# Designing a minibinder for a Niabella Zn-ribbon protein

The target is a DUF2116 family Zn-ribbon domain-containing protein from Niabella.

Target sequence: MYAENQLNMPTPPSSPKKCLFCHKPVKGRSDKKFCDDYCRNNYNNAQKGNATNLIRNVNNALRKNRQLLSGHLKEGDKNIKIQRSKLQSAGFQFKYSTNQYRTKDGRTYFFCYDFGYLLLENEWVLVVRK

Starting binder: QSRREYIRELEREALELLYVIPFYVDMAGGNISRERIREIVVDVLRGNGITNIDESFLNEIVEALYRGASFEELRRAFRKLYFAIALQ

In silico complex, binder last:
Amino acid sequence: MYAENQLNMPTPPSSPKKCLFCHKPVKGRSDKKFCDDYCRNNYNNAQKGNATNLIRNVNNALRKNRQLLSGHLKEGDKNIKIQRSKLQSAGFQFKYSTNQYRTKDGRTYFFCYDFGYLLLENEWVLVVRK
Amino acid sequence: QSRREYIRELEREALELLYVIPFYVDMAGGNISRERIREIVVDVLRGNGITNIDESFLNEIVEALYRGASFEELRRAFRKLYFAIALQ
């Protein structure tokens, strides 16, 4: 992904060339993209930082999803039914799960680690645990 | 009449057990024994506040799960359990 971003950049202006990080004019060879190692390193670190942020955001969403499911299903209980709108208003994100489990009767449970859910009729959500 | 209403209410509240019990049995694996199925059924029923379980109805549910019975067959077996609970 980061390499593709550089492939999609426009052709640099004929003169003066500008640094990809600080945007100041760059002197030297026509293929020079950065003022110095400082600018190059910071540009590369920012690109790596974007990927790290995306991974962290998904992991945080999964962690929050698990917390919301486990908060409704108390220790000792095997299941509970809760309205979809209640989960959604609390910040649950149905698009994120770690895995799916399909039972032999064709029902698909979505899991956020050790807690899972099944979508039922009338916007009920059945919460279970492994 | 009021008994019929109570049974309908109980059945509605226990409908999720028709999803939960087969889920936990399925997760336990394909070589599951009747004894393990029984443990799972009892554990789920107890977790849902059902502690006085008539053995004959419990055995019927365990056998249905062991055979891989249809959802409708399981529903009928659970309905007998609901009746037994309502008569307590």

All structures here are modeled, and the effects on binding are estimates that no experiment has tested.

## A loop and the middle of helix 1

Q: Binder I53 sits in a loop and makes no lasting target contact. What does I53→L do?

A: Predicted binding is essentially unchanged, so the starting design remains the baseline. L53 also stays clear of the target, which probably explains why this conservative swap matters little.

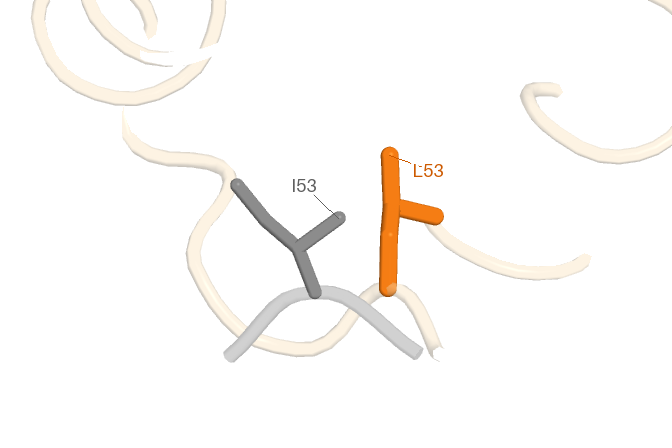
I53→L has no target residue nearby; close-ups show old side chains in gray, new ones in orange and target residues in blue. The close-ups each come from a single predicted structure, whose polar contacts are dashed; the text counts only contacts that most of the models share.

Q: Binder F23, in helix 1, nestles against target Y101, T103, Y109, F111 and V128, while V44, in helix 2, meets target K78. What follows from F23→Y with V44→E?

A: Predicted binding is much weaker, and the variant has no reliable placement on the target. Burying a hydroxyl in a largely nonpolar patch may be costly, but the new charge at 44 could also be responsible.

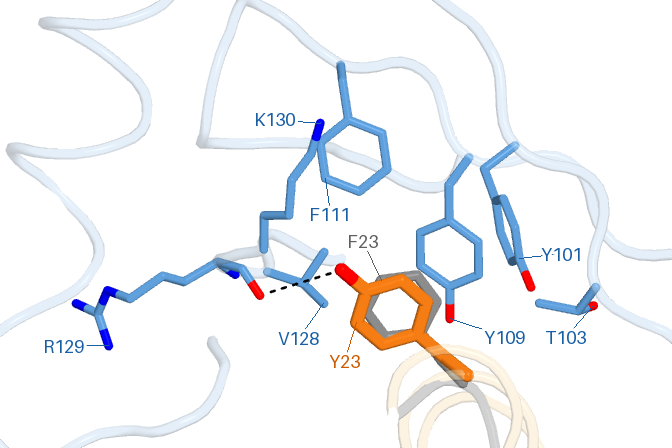
F23→Y with target Y101, T103, Y109, F111 and V128.

Q: Binder Y19, in helix 1, lies against target R107, L118 and L120 and forms a backbone hydrogen bond with Y109. How does Y19→E fare?

A: It greatly weakens predicted binding, leaving no trustworthy model of the complex. Although glutamate could pair with an arginine, it probably serves the two leucines poorly, replacing a broad ring with a charge that prefers water.

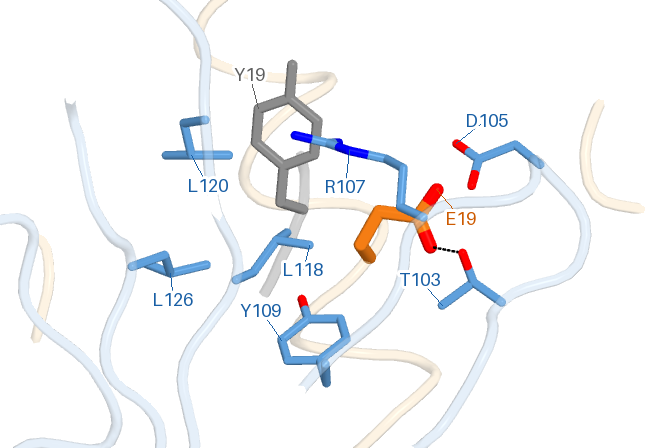
Y19→E with target R107, Y109, L118 and L120.

Q: What happens when F23→L alone replaces the binder ring that meets the target's Y101, Y109 and F111 patch?

A: Predicted binding holds steady, and the baseline stays. L23 keeps every partner except target F111, while binder Y19 and Y24 pick up target L126 and V128, respectively. Nonpolar bulk appears sufficient here, even without a ring.

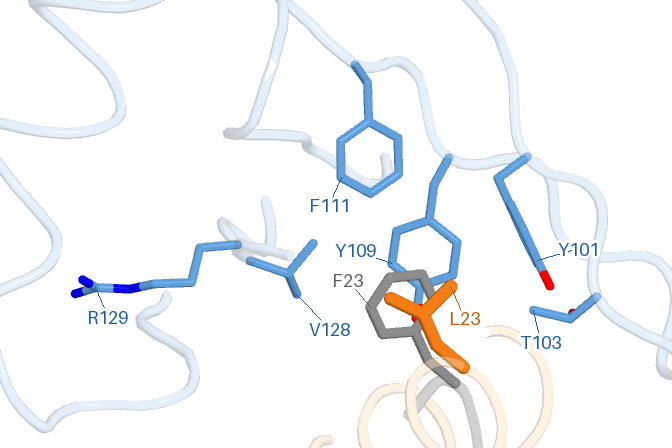
F23→L with target Y101, T103, Y109, F111 and V128.

## Across helices 1, 2 and 4

Q: Binder L15, in helix 1, has no consistent target contact, and D43, in helix 2, only grazes target K78. What do L15→E and D43→E bring?

A: Predicted binding is stronger, and this variant becomes the baseline. E15 remains out of contact and E43 still just brushes K78, so the contacts do not explain the gain.

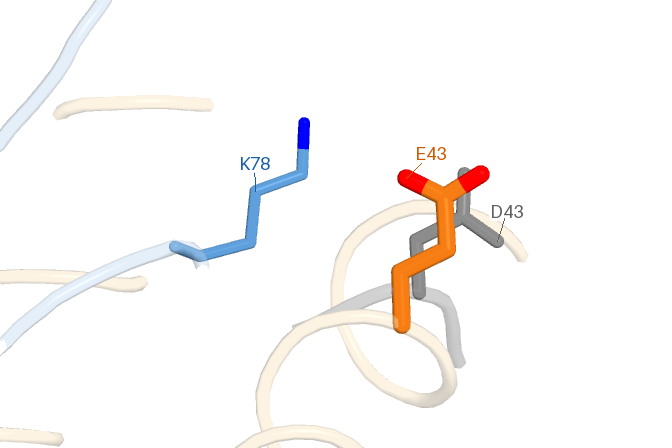
D43→E with target K78.

Q: Binder Y19 covers target R107, L118 and L120; D26, in helix 1, touches target T103 and hydrogen-bonds to Y101 and the K104 backbone; F71, in helix 4, skims target R107. What about Y19→L, D26→T and F71→Y together?

A: Little changes in predicted binding, so none is kept. L19 trades target L120 for T103 and L126, T26 retains only Y101, and Y71 reaches K104 and D105. Gains may offset losses, and leucine seems tolerable at 19 in this combination.

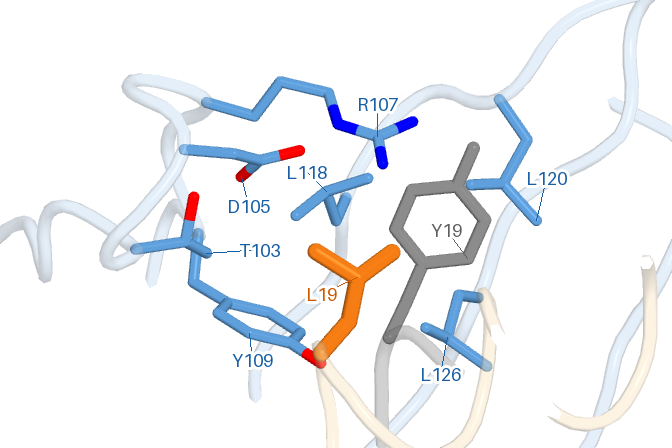
Y19→L with target T103, R107, L118, L120 and L126.

Q: In helix 1, binder E16 forms a salt bridge with target K81, and Y24 hydrogen-bonds to the backbone of target K78 and R129. Binder V44 rests against K78. How do E16→R, Y24→L and V44→L fare?

A: Predicted binding is far weaker, with no dependable bound arrangement. Arginine would face a like charge in K81, and a leucine side chain cannot hydrogen-bond. Both are plausible causes, but no substitution is isolated.

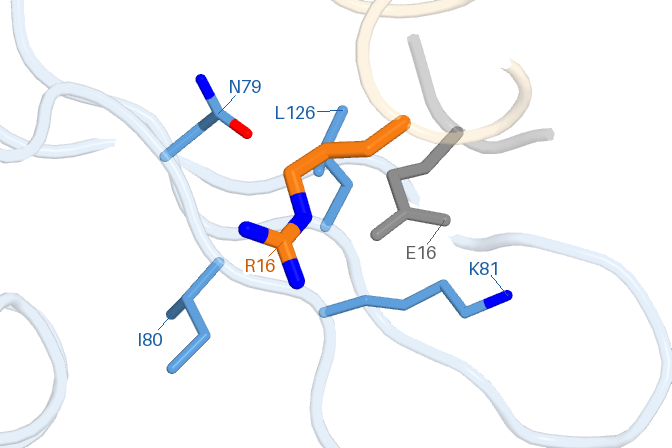
E16→R with target N79, K81 and L126.

Q: Binder Y19 and F23 cover the target's nonpolar strand surface, and D26 hydrogen-bonds to target Y101 and K104. What results from Y19→F, F23→H and D26→A?

A: The modeled complex becomes unreliable and predicted binding is much weaker. Histidine brings polarity to the nonpolar patch, while alanine gives up side-chain hydrogen bonds and phenylalanine lacks a hydroxyl. Their separate effects are unknown.

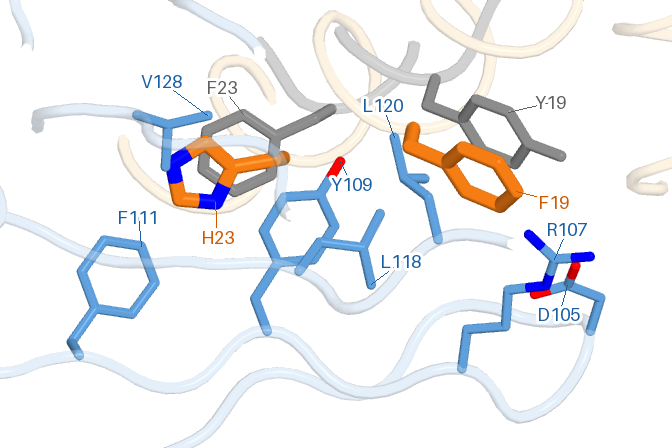
F23→H and Y19→F with target R107, Y109, F111, L118, L120 and V128.

Q: Binder V20, in helix 1, touches target N79 and L126, D26 meets target Y101, T103 and K104, and V44 meets target K78. What comes of V20→A, D26→E and V44→I?

A: This variant has stronger predicted binding, and all three substitutions enter the baseline. A20 keeps only N79, E26 preserves the same three partners, and I44 still meets K78. Alanine and glutamate favor helices more than the residues they replace, which may help, though none can be credited individually.

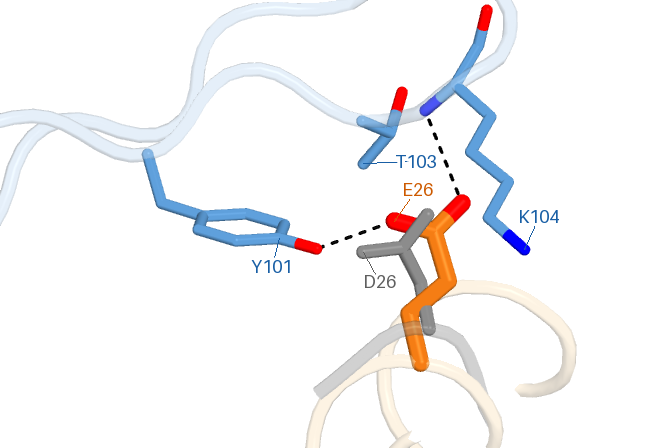
D26→E with target Y101, T103 and K104.

Q: Binder P22, within helix 1, makes no persistent target contact. What does P22→I do?

A: Predicted binding becomes much stronger, and I22 joins the baseline. It contacts target T103 and D105. Binder Y19 gains a hydrogen bond to target R107, while binder E16 gains target L120 but loses its hydrogen bond to N79. Isoleucine probably adds contact surface, and it also supplies the backbone NH that proline lacks, which may steady the helix.

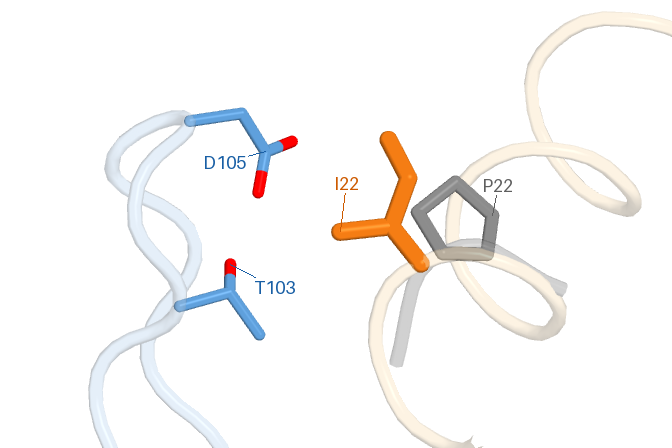
P22→I with target T103 and D105.

## Along the rim of the interface

Q: Binder E43 now forms a salt bridge with target K78, and I44 leans on the same lysine. How do E43→I and I44→A perform?

A: Predicted binding is weaker, so both are dropped. I43 touches K78 without the charge pairing, A44 merely grazes target N79, and binder N48 loses its hydrogen bond to N79. The pair seems to loosen the hold on this target loop.

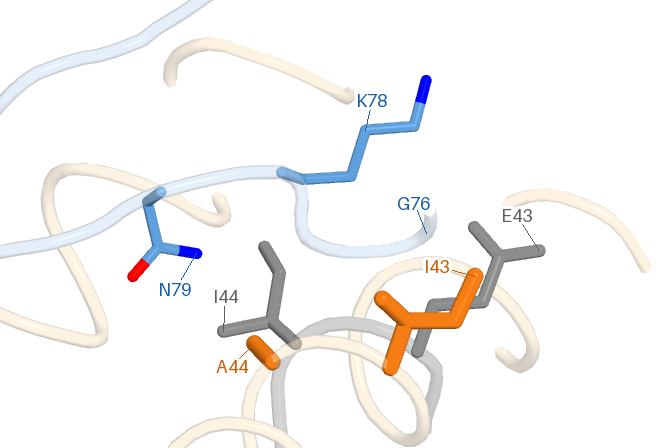
E43→I and I44→A with target K78 and N79.

Q: Binder R12, in helix 1, lightly brushes target E121 and N122. What is the effect of R12→L?

A: Predicted binding is about the same, and R12 stays. L12 just reaches N122, suggesting that this position contributes little. Binder I22 loses target D105 with no evident cost.

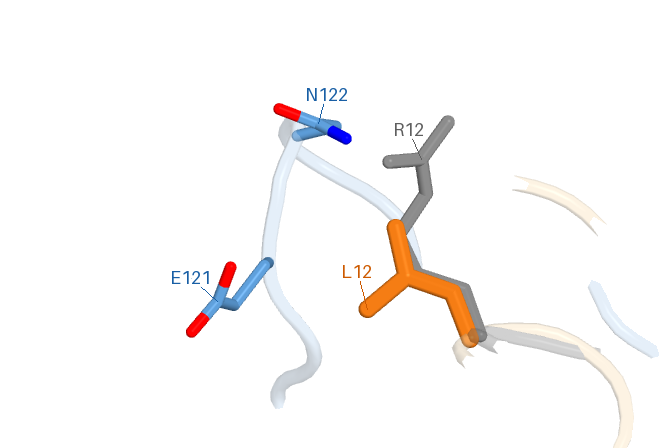
R12→L with target E121 and N122.

Q: Binder Y24 lies against target K78 and V128 and hydrogen-bonds to the K78 and R129 backbone. What follows from Y24→Q?

A: Weaker predicted binding means the tyrosine stays. Q24 still touches K78 and bonds to R129, but loses V128 and the other hydrogen bond. Binder E43 also loses its salt bridge, and I44 its contact with K78. The ring probably helps position that lysine for helix 2.

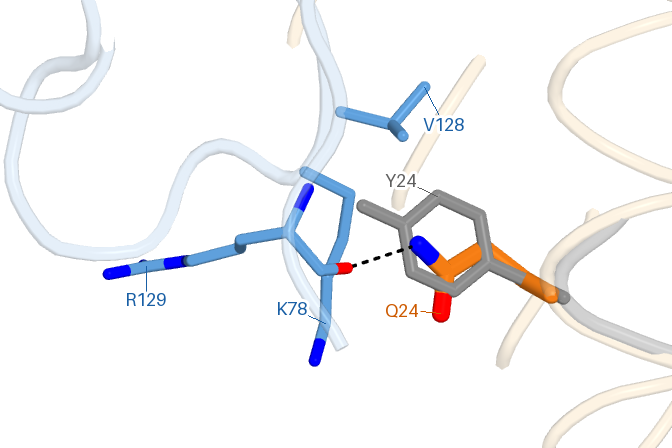
Y24→Q with target K78, V128 and R129.

Q: Binder E26 hydrogen-bonds to target Y101 and the K104 backbone, and lies near the like-charged target D105. What does E26→M do?

A: It weakens predicted binding and is not kept. M26 touches Y101 and T103 but makes neither hydrogen bond. Those bonds appear to outweigh any relief from charge repulsion.

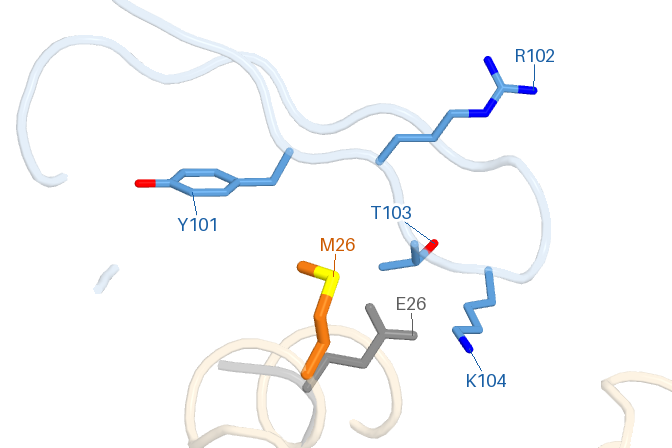
E26→M with target Y101, T103 and K104.

Q: Binder F23 occupies the patch around target Y109 and F111, and E26 bonds to target Y101 and K104. What happens with F23→L plus E26→F?

A: Predicted binding is far weaker, and no credible placement emerges. Since L23 was tolerated in an earlier baseline, suspicion falls on F26, which is bulky and lacks glutamate's hydrogen-bonding oxygens. The combination could also matter.

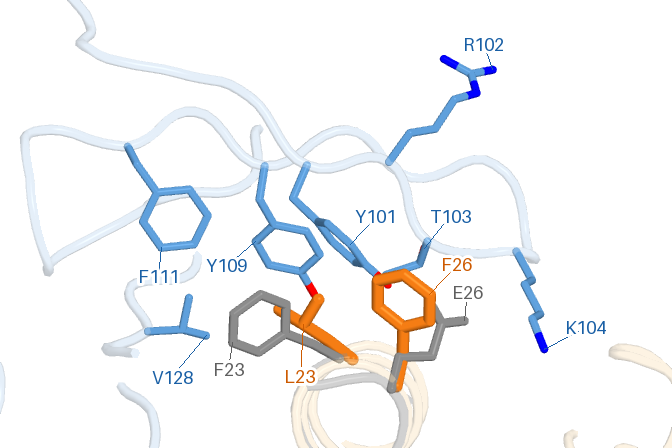
F23→L and E26→F, overlaid on the baseline's pose, with target Y101, T103, K104, Y109 and F111.

Q: Binder E16 pairs with target K81 and touches L120, while I44 contacts target K78. How do E16→D and I44→M fare?

A: The result is weaker predicted binding, so the baseline stands. D16 keeps both partners and M44 adds target N79, but the bonds from binder E43 to K78 and binder N48 to N79 disappear. Disturbance at this loop may explain the decline, though neither substitution is tested alone.

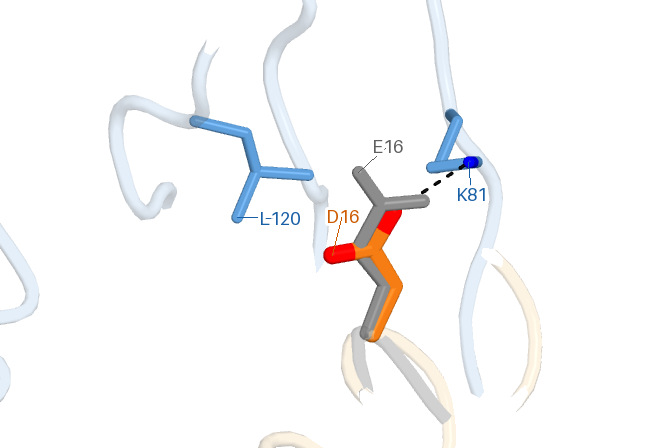
E16→D with target K81 and L120.

## What the target asks of a binder

The best design carries L15→E, V20→A, P22→I, D26→E, D43→E and V44→I, and its predicted binding is much stronger than that of the starting design.

Final binder: QSRREYIRELEREAEELLYAIIFYVEMAGGNISRERIREIVVEILRGNGITNIDESFLNEIVEALYRGASFEELRRAFRKLYFAIALQ

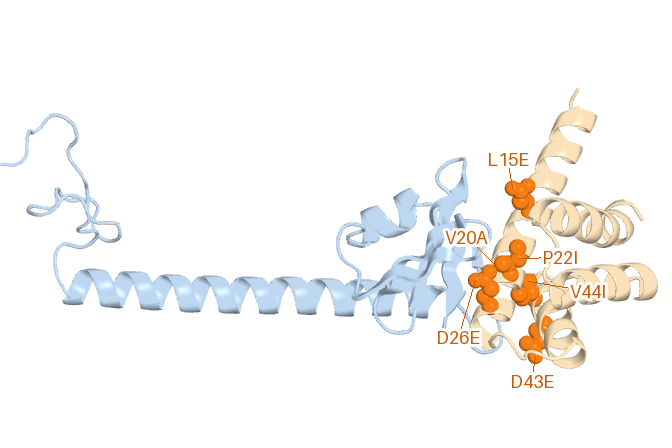
The final complex, with the target pale blue, the binder pale orange and the substituted side chains as orange spheres.

The predictions favor a helix 1 that lays large, uncharged side chains across the target's strands. Binder Y19 covers target R107, L118 and L120, and binder F23 meets target Y101, Y109, F111 and V128. Leucine can be tolerated at either position, depending on the other substitutions. Isoleucine in place of proline at binder position 22 gives the largest gain.

Around this center, the models favor specific polar partners: binder E16 for target K81, binder Y24 for the target K78 and R129 backbone, and binder E26 for target Y101 and K104. On helix 2, binder E43, I44 and N48 hold the target's K78–N79 loop. Binder positions 12 and 53 seem to matter little.

The predictions argue against glutamate at binder position 19, glutamine at 24 and methionine at 26. With less certainty, because these occur only in combinations, they also discourage a positive charge at 16, polar rings at 23, phenylalanine at 26 and replacing the E43–I44 pair.